A Minibinder Against a UPF0235 Protein

The binder covered a surface made mostly of β-strands on UPF0235 protein SAMN02745702_02688, from Desulfovibrionaceae. There a phenylalanine and a methionine lay among histidines, a glutamine and several charged side chains. All structures were computed, and each effect on binding reflects a calculated assessment of the interface rather than an experiment.

Target sequence, possibly one domain of the protein: MPLPEYAKQHDSEHWTLDVWVQPGAKKSQVEGLHDGCLKIRLMAPAVENKANKALVAFIAKELSLKKNKVQIFRGEKNRRKTVMVEAGAEPSWPV

Starting binder: QTAIDMLEEHPKLKAEFERLAKEGKGKSAEEVLKQFEEFAKKNGNPIKSKQLRSQFRVRLRELMNQ

In silico complex, binder last:
Amino acid sequence: MPLPEYAKQHDSEHWTLDVWVQPGAKKSQVEGLHDGCLKIRLMAPAVENKANKALVAFIAKELSLKKNKVQIFRGEKNRRKTVMVEAGAEPSWPV
Amino acid sequence: QTAIDMLEEHPKLKAEFERLAKEGKGKSAEEVLKQFEEFAKKNGNPIKSKQLRSQFRVRLRELMNQ
Repeated sequence: MPLPEYAKQHDSEHWTLDVWVQPGAKKSQVEGLHDGCLKIRLMAPAVENKANKALVAFIAKELSLKKNKVQIFRGEKNRRKTVMVEAGAEPSWPV
Repeated sequence: QTAIDMLEEHPKLKAEFERLAKEGKGKSAEEVLKQFEEFAKKNGNPIKSKQLRSQFRVRLRELMNQ
């Protein structure tokens, strides 16, 4: 299956996801696509460190990965971010 | 701290990283990364975690494939 528009494989163990993050939600959830990014509402305050930590945890859970396999790669201070994941096989993409 | 932020915060590291990526085309990304690691260490900015190292490797592959 082809990779989703928001995902890119960089080597056998690393992929990135482009995400669009909207903090301050009542529940964290994937909301589809926005501008080719995976749109995510986060149950976290609009405070950089807390939103980023919540995003990492959410993506780790969505992809069934340990948190230490998920990192912000680009855009720590922006709503548009790139998240890097390390996995032994291609993750199951949420959309 | 991301690898990209570390490069932006340290212009000497950024310049050397970009130079090594450009001049290292035809070499493996791991070979070029080892050269960068030595430079970063000598300049007081050792890459201390496997997570940070993996970010540099991915960024390096992005630049080398341009």

The binder's fourth helix lay across target residues H10, D11, H14, Q71, I72, F73, R74 and M84, while its N-terminal end met F73, R74 and E76. Every substitution was made in the binder, and each mutant was built from and compared with the incumbent, the best design up to that point.

(1) I4L altered a first-helix isoleucine that rested against target F73 and R74. The mutant was a far poorer predicted binder. It could not be placed reliably on the target. Since leucine is an isomer of isoleucine, side-chain shape probably mattered here.

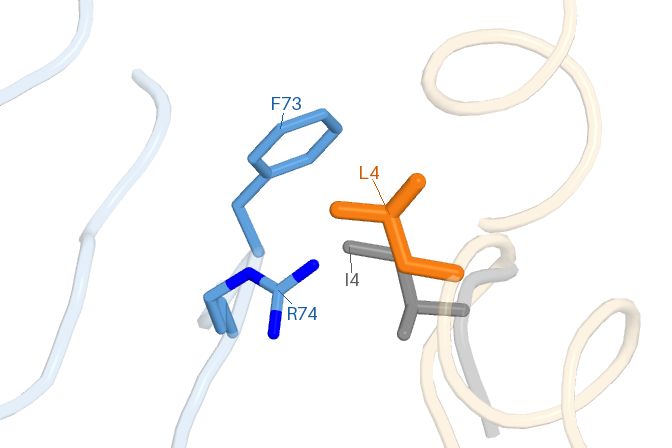
I4L beside target F73 and R74, with the old side chain gray, the new one orange and target residues blue. Throughout, dashed lines are the polar contacts of just the one model drawn; only those that persist from model to model count as bonds in the text.

(2) R59K replaced a fourth-helix arginine that lay on target F73, near the like charge of R74. Predicted affinity was much lower. Lysine kept the unfavorable charge pairing but lost the F73 contact. Binder E62 also lost its packing and its salt bridge to target R74, gaining a hydrogen bond to target H10. Arginine's flat guanidinium group may have suited the aromatic ring better than an amine did.

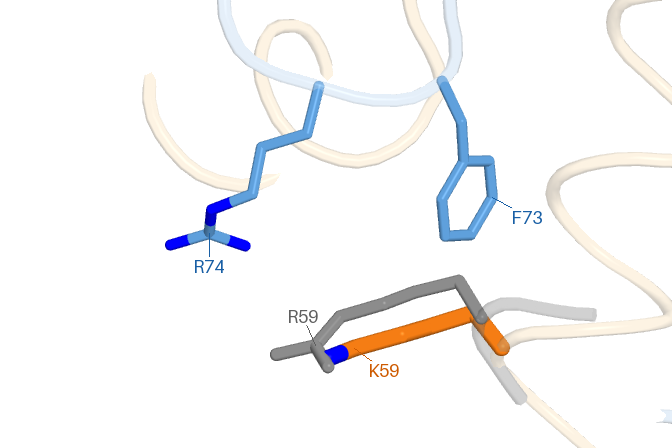
R59K with target F73 and R74.

(3) Q1E acidified the binder's first residue, which only grazed target E76. The modelled interface deteriorated sharply. E1 made a backbone hydrogen bond with E76, while binder Q51 stopped packing against target Q71. Repulsion between the glutamates was possible, but the contacts offered no clear explanation.

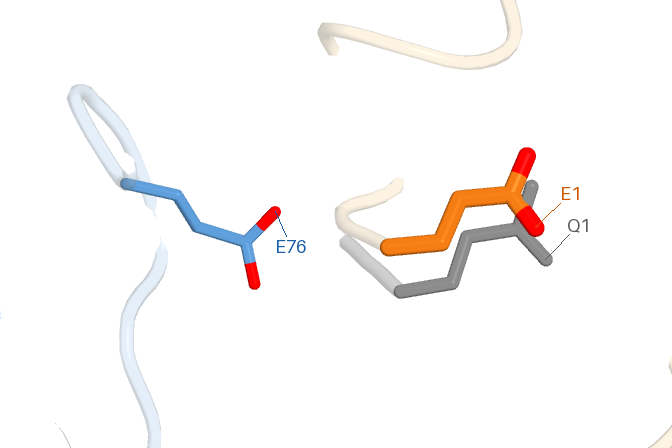
Q1E near target E76.

(4) D5H, S54I and Q55Y were introduced together. D5, in the first helix, lay near target E76. In the fourth, S54 touched target H14 and hydrogen-bonded to Q71, while Q55 lay against target Q71 and F73 and hydrogen-bonded to Q71 and the I72 backbone. By the model, this mutant was much less likely to bind. No dependable binding arrangement emerged. Lost hydrogen bonds were a plausible cause, although no single substitution could be blamed.

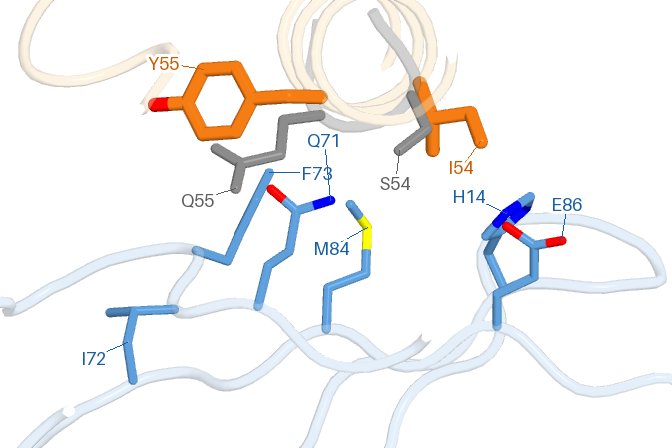
Q55Y and S54I among target H14, Q71, I72, F73, M84 and E86.

(5) H10N changed the binder's own H10, a loop residue with no lasting target contact. Predicted affinity was higher, and the mutant became the incumbent. N10 also stayed off the target, but binder Q51 exchanged packing against target Q71 for a hydrogen bond to the N68 backbone. The benefit was presumably indirect.

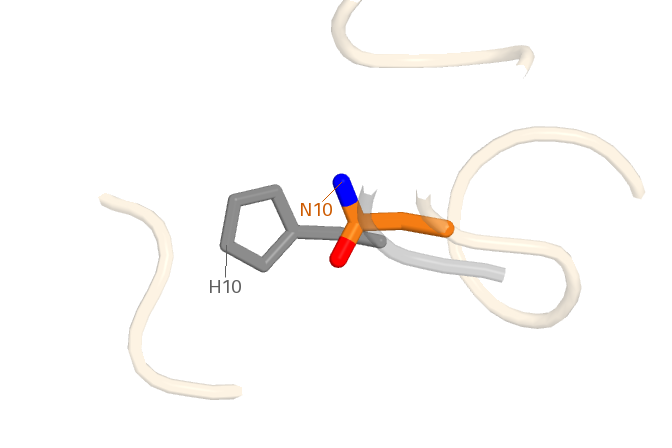
Binder H10N, with no target residue near enough to draw.

(6) L33A shortened a third-helix residue that made no consistent contact with the target. The modelled interface improved, and the substitution was carried forward. A33 likewise lay outside the interface, while binder Q51 regained packing against target Q71 and lost its backbone hydrogen bond to it. This exchange did not readily explain the gain.

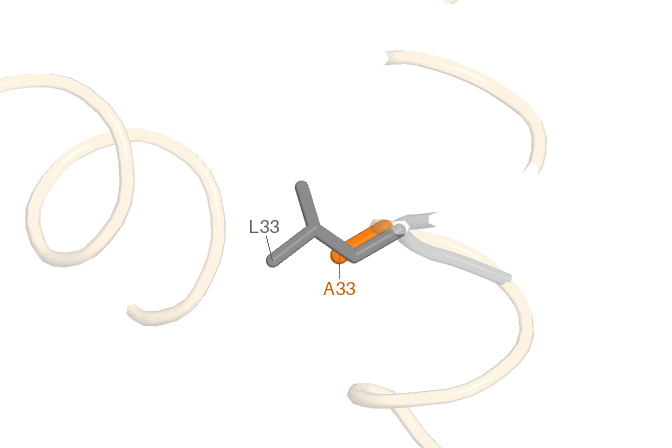
L33A, with no target residue within drawing range.

(7) V58Y enlarged a fourth-helix valine nestled among target H10, H14, F73 and M84. The mutant was predicted to bind far more weakly. Its position on the target became uncertain, probably because a site that fitted valine had no room for a phenol ring.

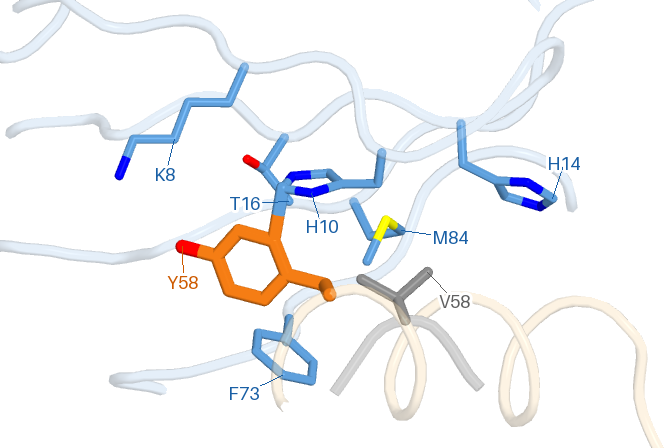
V58Y with target K8, H10, H14, T16, F73 and M84.

(8) R59Y put an aromatic ring in place of the arginine beside target F73 and R74. Predicted affinity was essentially unchanged, and the incumbent stood. Tyrosine kept the F73 contact without the charge conflict, suggesting that one large, flat group could stand in for another.

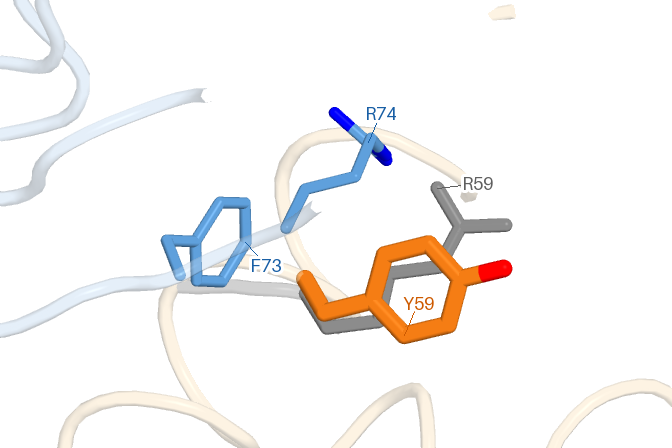
R59Y beside target F73 and R74.

(9) E62D shortened a fourth-helix glutamate that touched target H10 and F73 and formed a salt bridge with R74. The result was a much poorer predicted binder. The model found no convincing placement for it. As the charge was conserved, the likely deficit was reach.

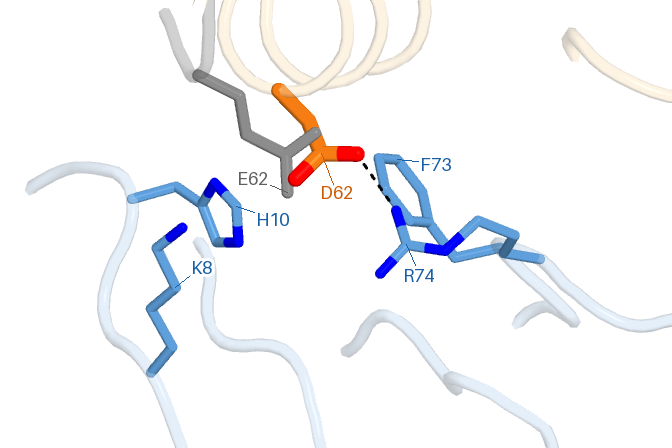
E62D with target K8, H10, F73 and R74.

(10) S54D replaced a serine that hydrogen-bonded to target Q71. The mutant was predicted to bind more tightly and became the incumbent. Aspartate hydrogen-bonded to target H14 instead. A carboxylate is a good acceptor for a histidine NH, and this bond apparently outweighed the nearby negative charge of target E86.

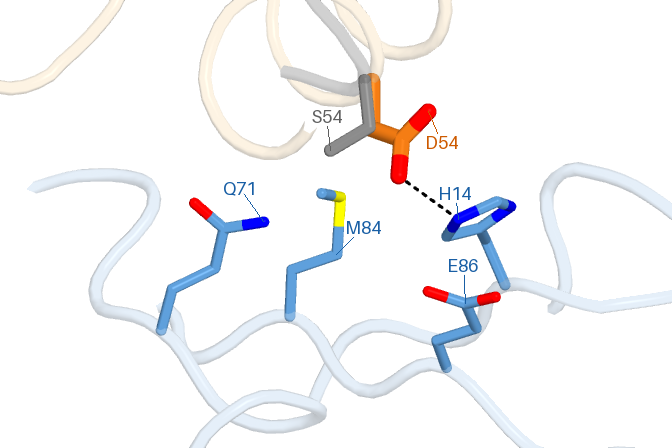
S54D among target H14, Q71, M84 and E86.

(11) Q55L removed the amide that hydrogen-bonded to target Q71 and the I72 backbone from a position alongside F73. Predicted affinity was far lower. Leucine touched target Q71, F73 and M84 but made neither bond. Binder T2 and I4 also lost contact with target F73, and I4 traded R74 for E76. The amide probably held the binder in register with the strand in a way that nonpolar contact could not.

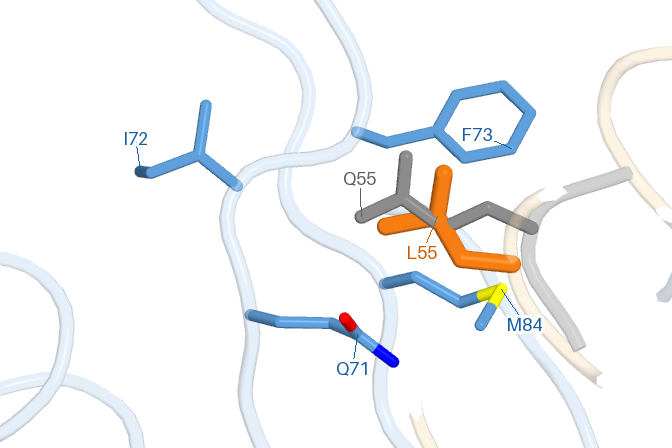
Q55L with target Q71, I72, F73 and M84.

(12) R59Y was tried again, now alongside binder D54, with the arginine still against target F73 and near R74. The modelled interface was about as good as before, and the substitution was not retained. Tyrosine again lay on F73, while binder E62 lost its contact with that ring at no evident net cost.

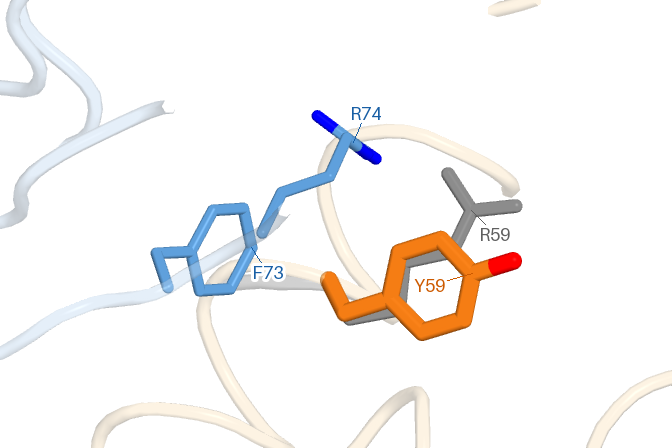
R59Y next to target F73 and R74.

(13) R57K exchanged a fourth-helix arginine that formed a salt bridge with target D11. Predicted affinity held roughly level, leaving the incumbent in place. Lysine preserved the bridge, so either positive group seemed adequate.

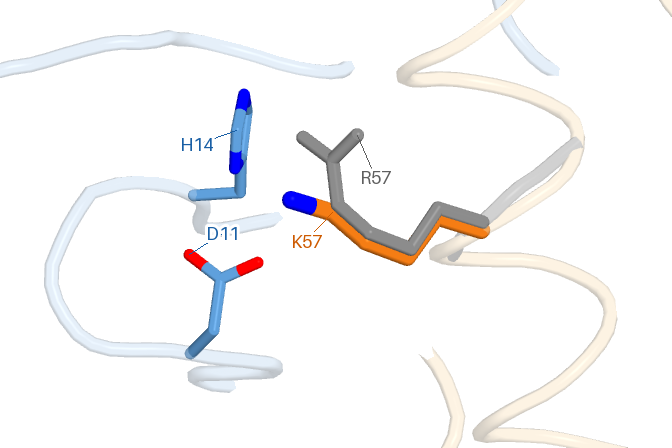
R57K near target D11 and H14.

(14) D54E lengthened the aspartate that hydrogen-bonded to target H14 near E86. The modelled interface deteriorated greatly. Glutamate touched H14 without the bond and remained near E86, while binder K50 came close to the like charge of target K69. The extra methylene probably spoiled the bonding geometry while leaving the repulsion.

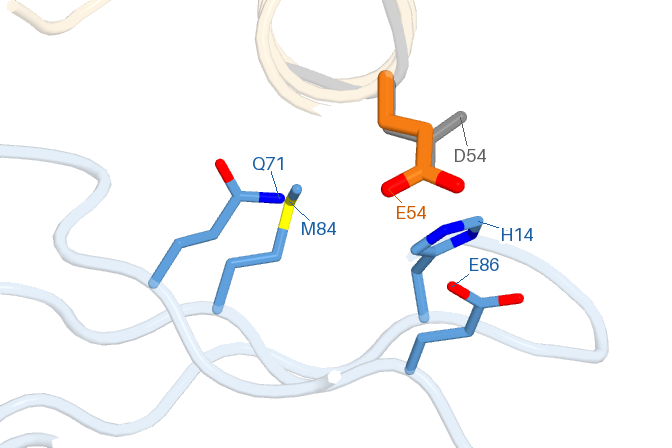
D54E with target H14, Q71, M84 and E86.

(15) D54T placed a neutral, branched residue at the same position facing target H14 and E86. The model rated this mutant far less likely to bind. Threonine relieved the charge conflict but merely rested against H14, supporting the inference that aspartate's hydrogen bond was its main contribution.

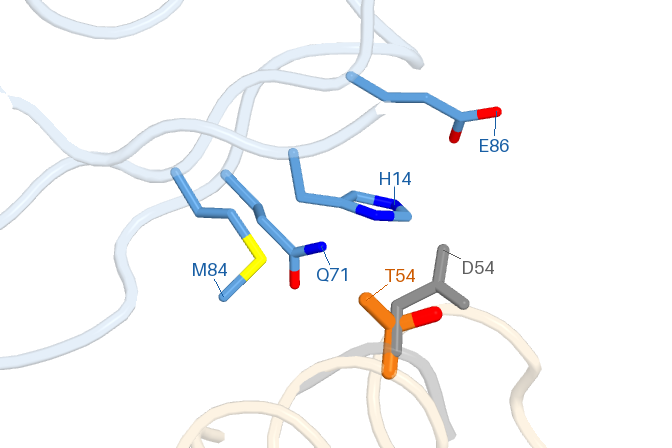
D54T beside target H14, Q71, M84 and E86.

(16) R19K, Q51N and D54T were combined. R19, in the second helix, had no persistent target contact, Q51 packed and made a backbone hydrogen bond with target Q71, and D54 bonded to target H14. Binding was predicted to be much weaker. K19 stayed off the target, and N51 and T54 offered only packing. Binder K50 lost its salt bridge to target E86, and binder R59 and E62 left target F73. D54T had been damaging alone and may have sufficed to cause the decline.

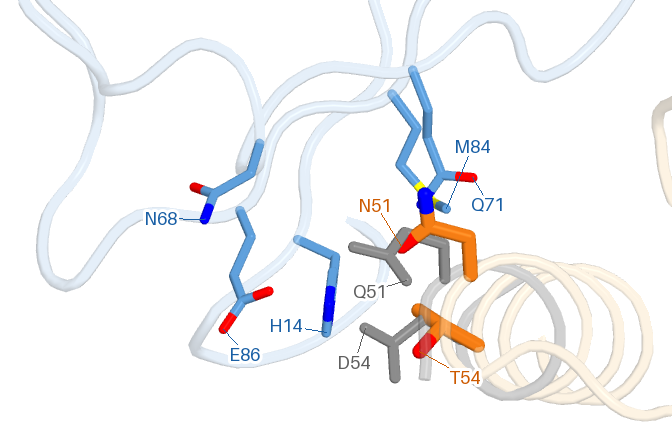
D54T and Q51N with target H14, N68, Q71, M84 and E86.

(17) R59L gave an aliphatic side chain to the position that lay on target F73 near R74. This mutant was a poorer predicted binder. Leucine still touched F73, and binder Q55 reached target M84, but binder I4 and E62 lost F73, and binder R61 lost a hydrogen bond to the target H10 backbone. Hydrophobic contact alone apparently could not replace a large, planar group.

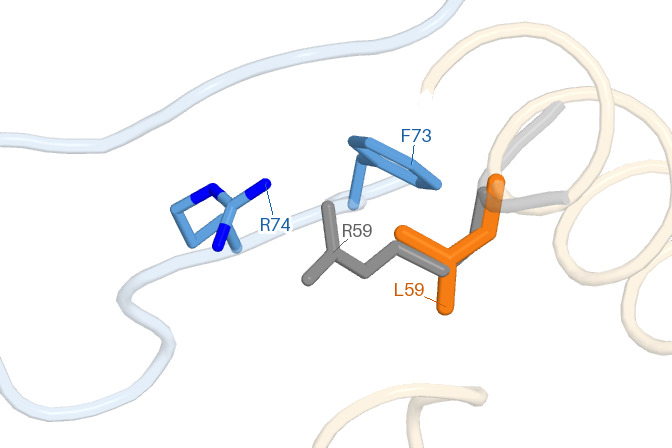
R59L with target F73 and R74.

(18) R59Q replaced the same arginine, adjoining target F73 and R74, with a neutral amide. Predicted affinity was lower. Glutamine scarcely reached F73, and binder E62 turned from target F73 and R74 to a salt bridge with K8 and a hydrogen bond with H10. As with lysine, poor coverage of the ring may have unsettled the neighboring glutamate.

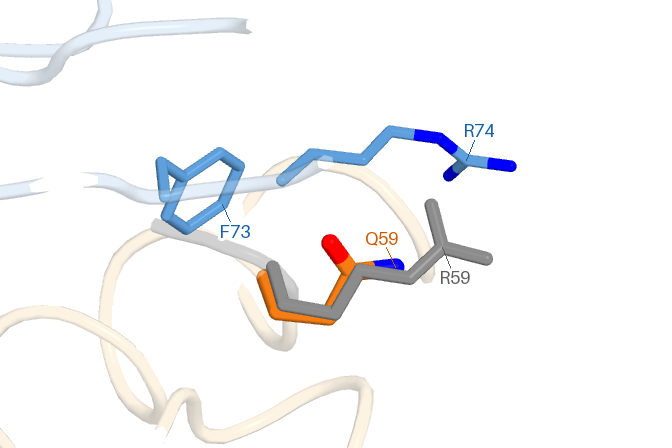
R59Q near target F73 and R74.

(19) L52M, R57K and R61L all fell in the fourth helix. L52 had no stable target contact, R57 paired with target D11, and R61 lay against target H10 and hydrogen-bonded to its backbone. The mutant was a better predicted binder, and all three substitutions were kept. M52 stayed off the target, K57 retained the salt bridge, L61 touched target H10 and D11, and binder Q51 gained a hydrogen bond to the target N68 backbone. R57K alone had made little difference, which pointed toward L52M or R61L, but their effects were not separated.

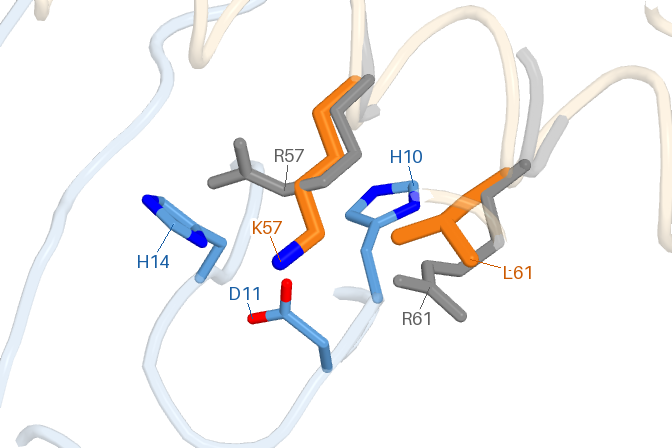
R61L and R57K with target H10, D11 and H14.

The best design overall was mutant 19, which carried H10N, L33A, L52M, S54D, R57K and R61L. It was a far better predicted binder than the starting design, and its interface was modelled with confidence.

Final binder: QTAIDMLEENPKLKAEFERLAKEGKGKSAEEVAKQFEEFAKKNGNPIKSKQMRDQFKVRLLELMNQ

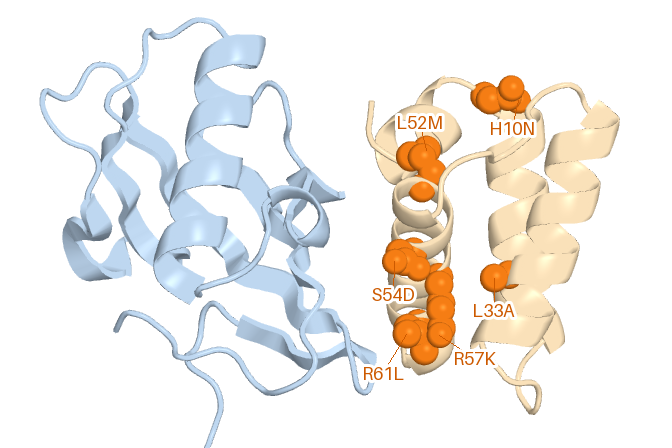
The whole final complex, with the target pale blue, the binder pale orange and side chains that differ from the start as orange spheres.

The predictions favored a helix laid across the target's strands, with close-fitting side chains around target F73. On the binder, these were isoleucine at position 4, a compact valine at 58, a large planar group such as arginine or tyrosine at 59, and a glutamate at 62 long enough to reach target R74. The favored polar contacts joined binder Q55 to target Q71 and the I72 backbone, and binder D54 to target H14. Around them, binder Q51 bonded to target N68 and Q71, binder K50 paired with target E86, and either lysine or arginine at 57 served target D11. Leucine was accommodated at 61, though tested only in combination, and changes away from the interface, at binder positions 10 and 33, also helped.

The predictions disfavored a bulky ring at binder position 58, leucine at 4 or 55, glutamate at 1, glutamate or threonine at 54, aspartate at 62, and lysine, leucine or glutamine at 59. On this surface, matching charge or hydrophobicity was seldom enough in the model without the appropriate length and shape.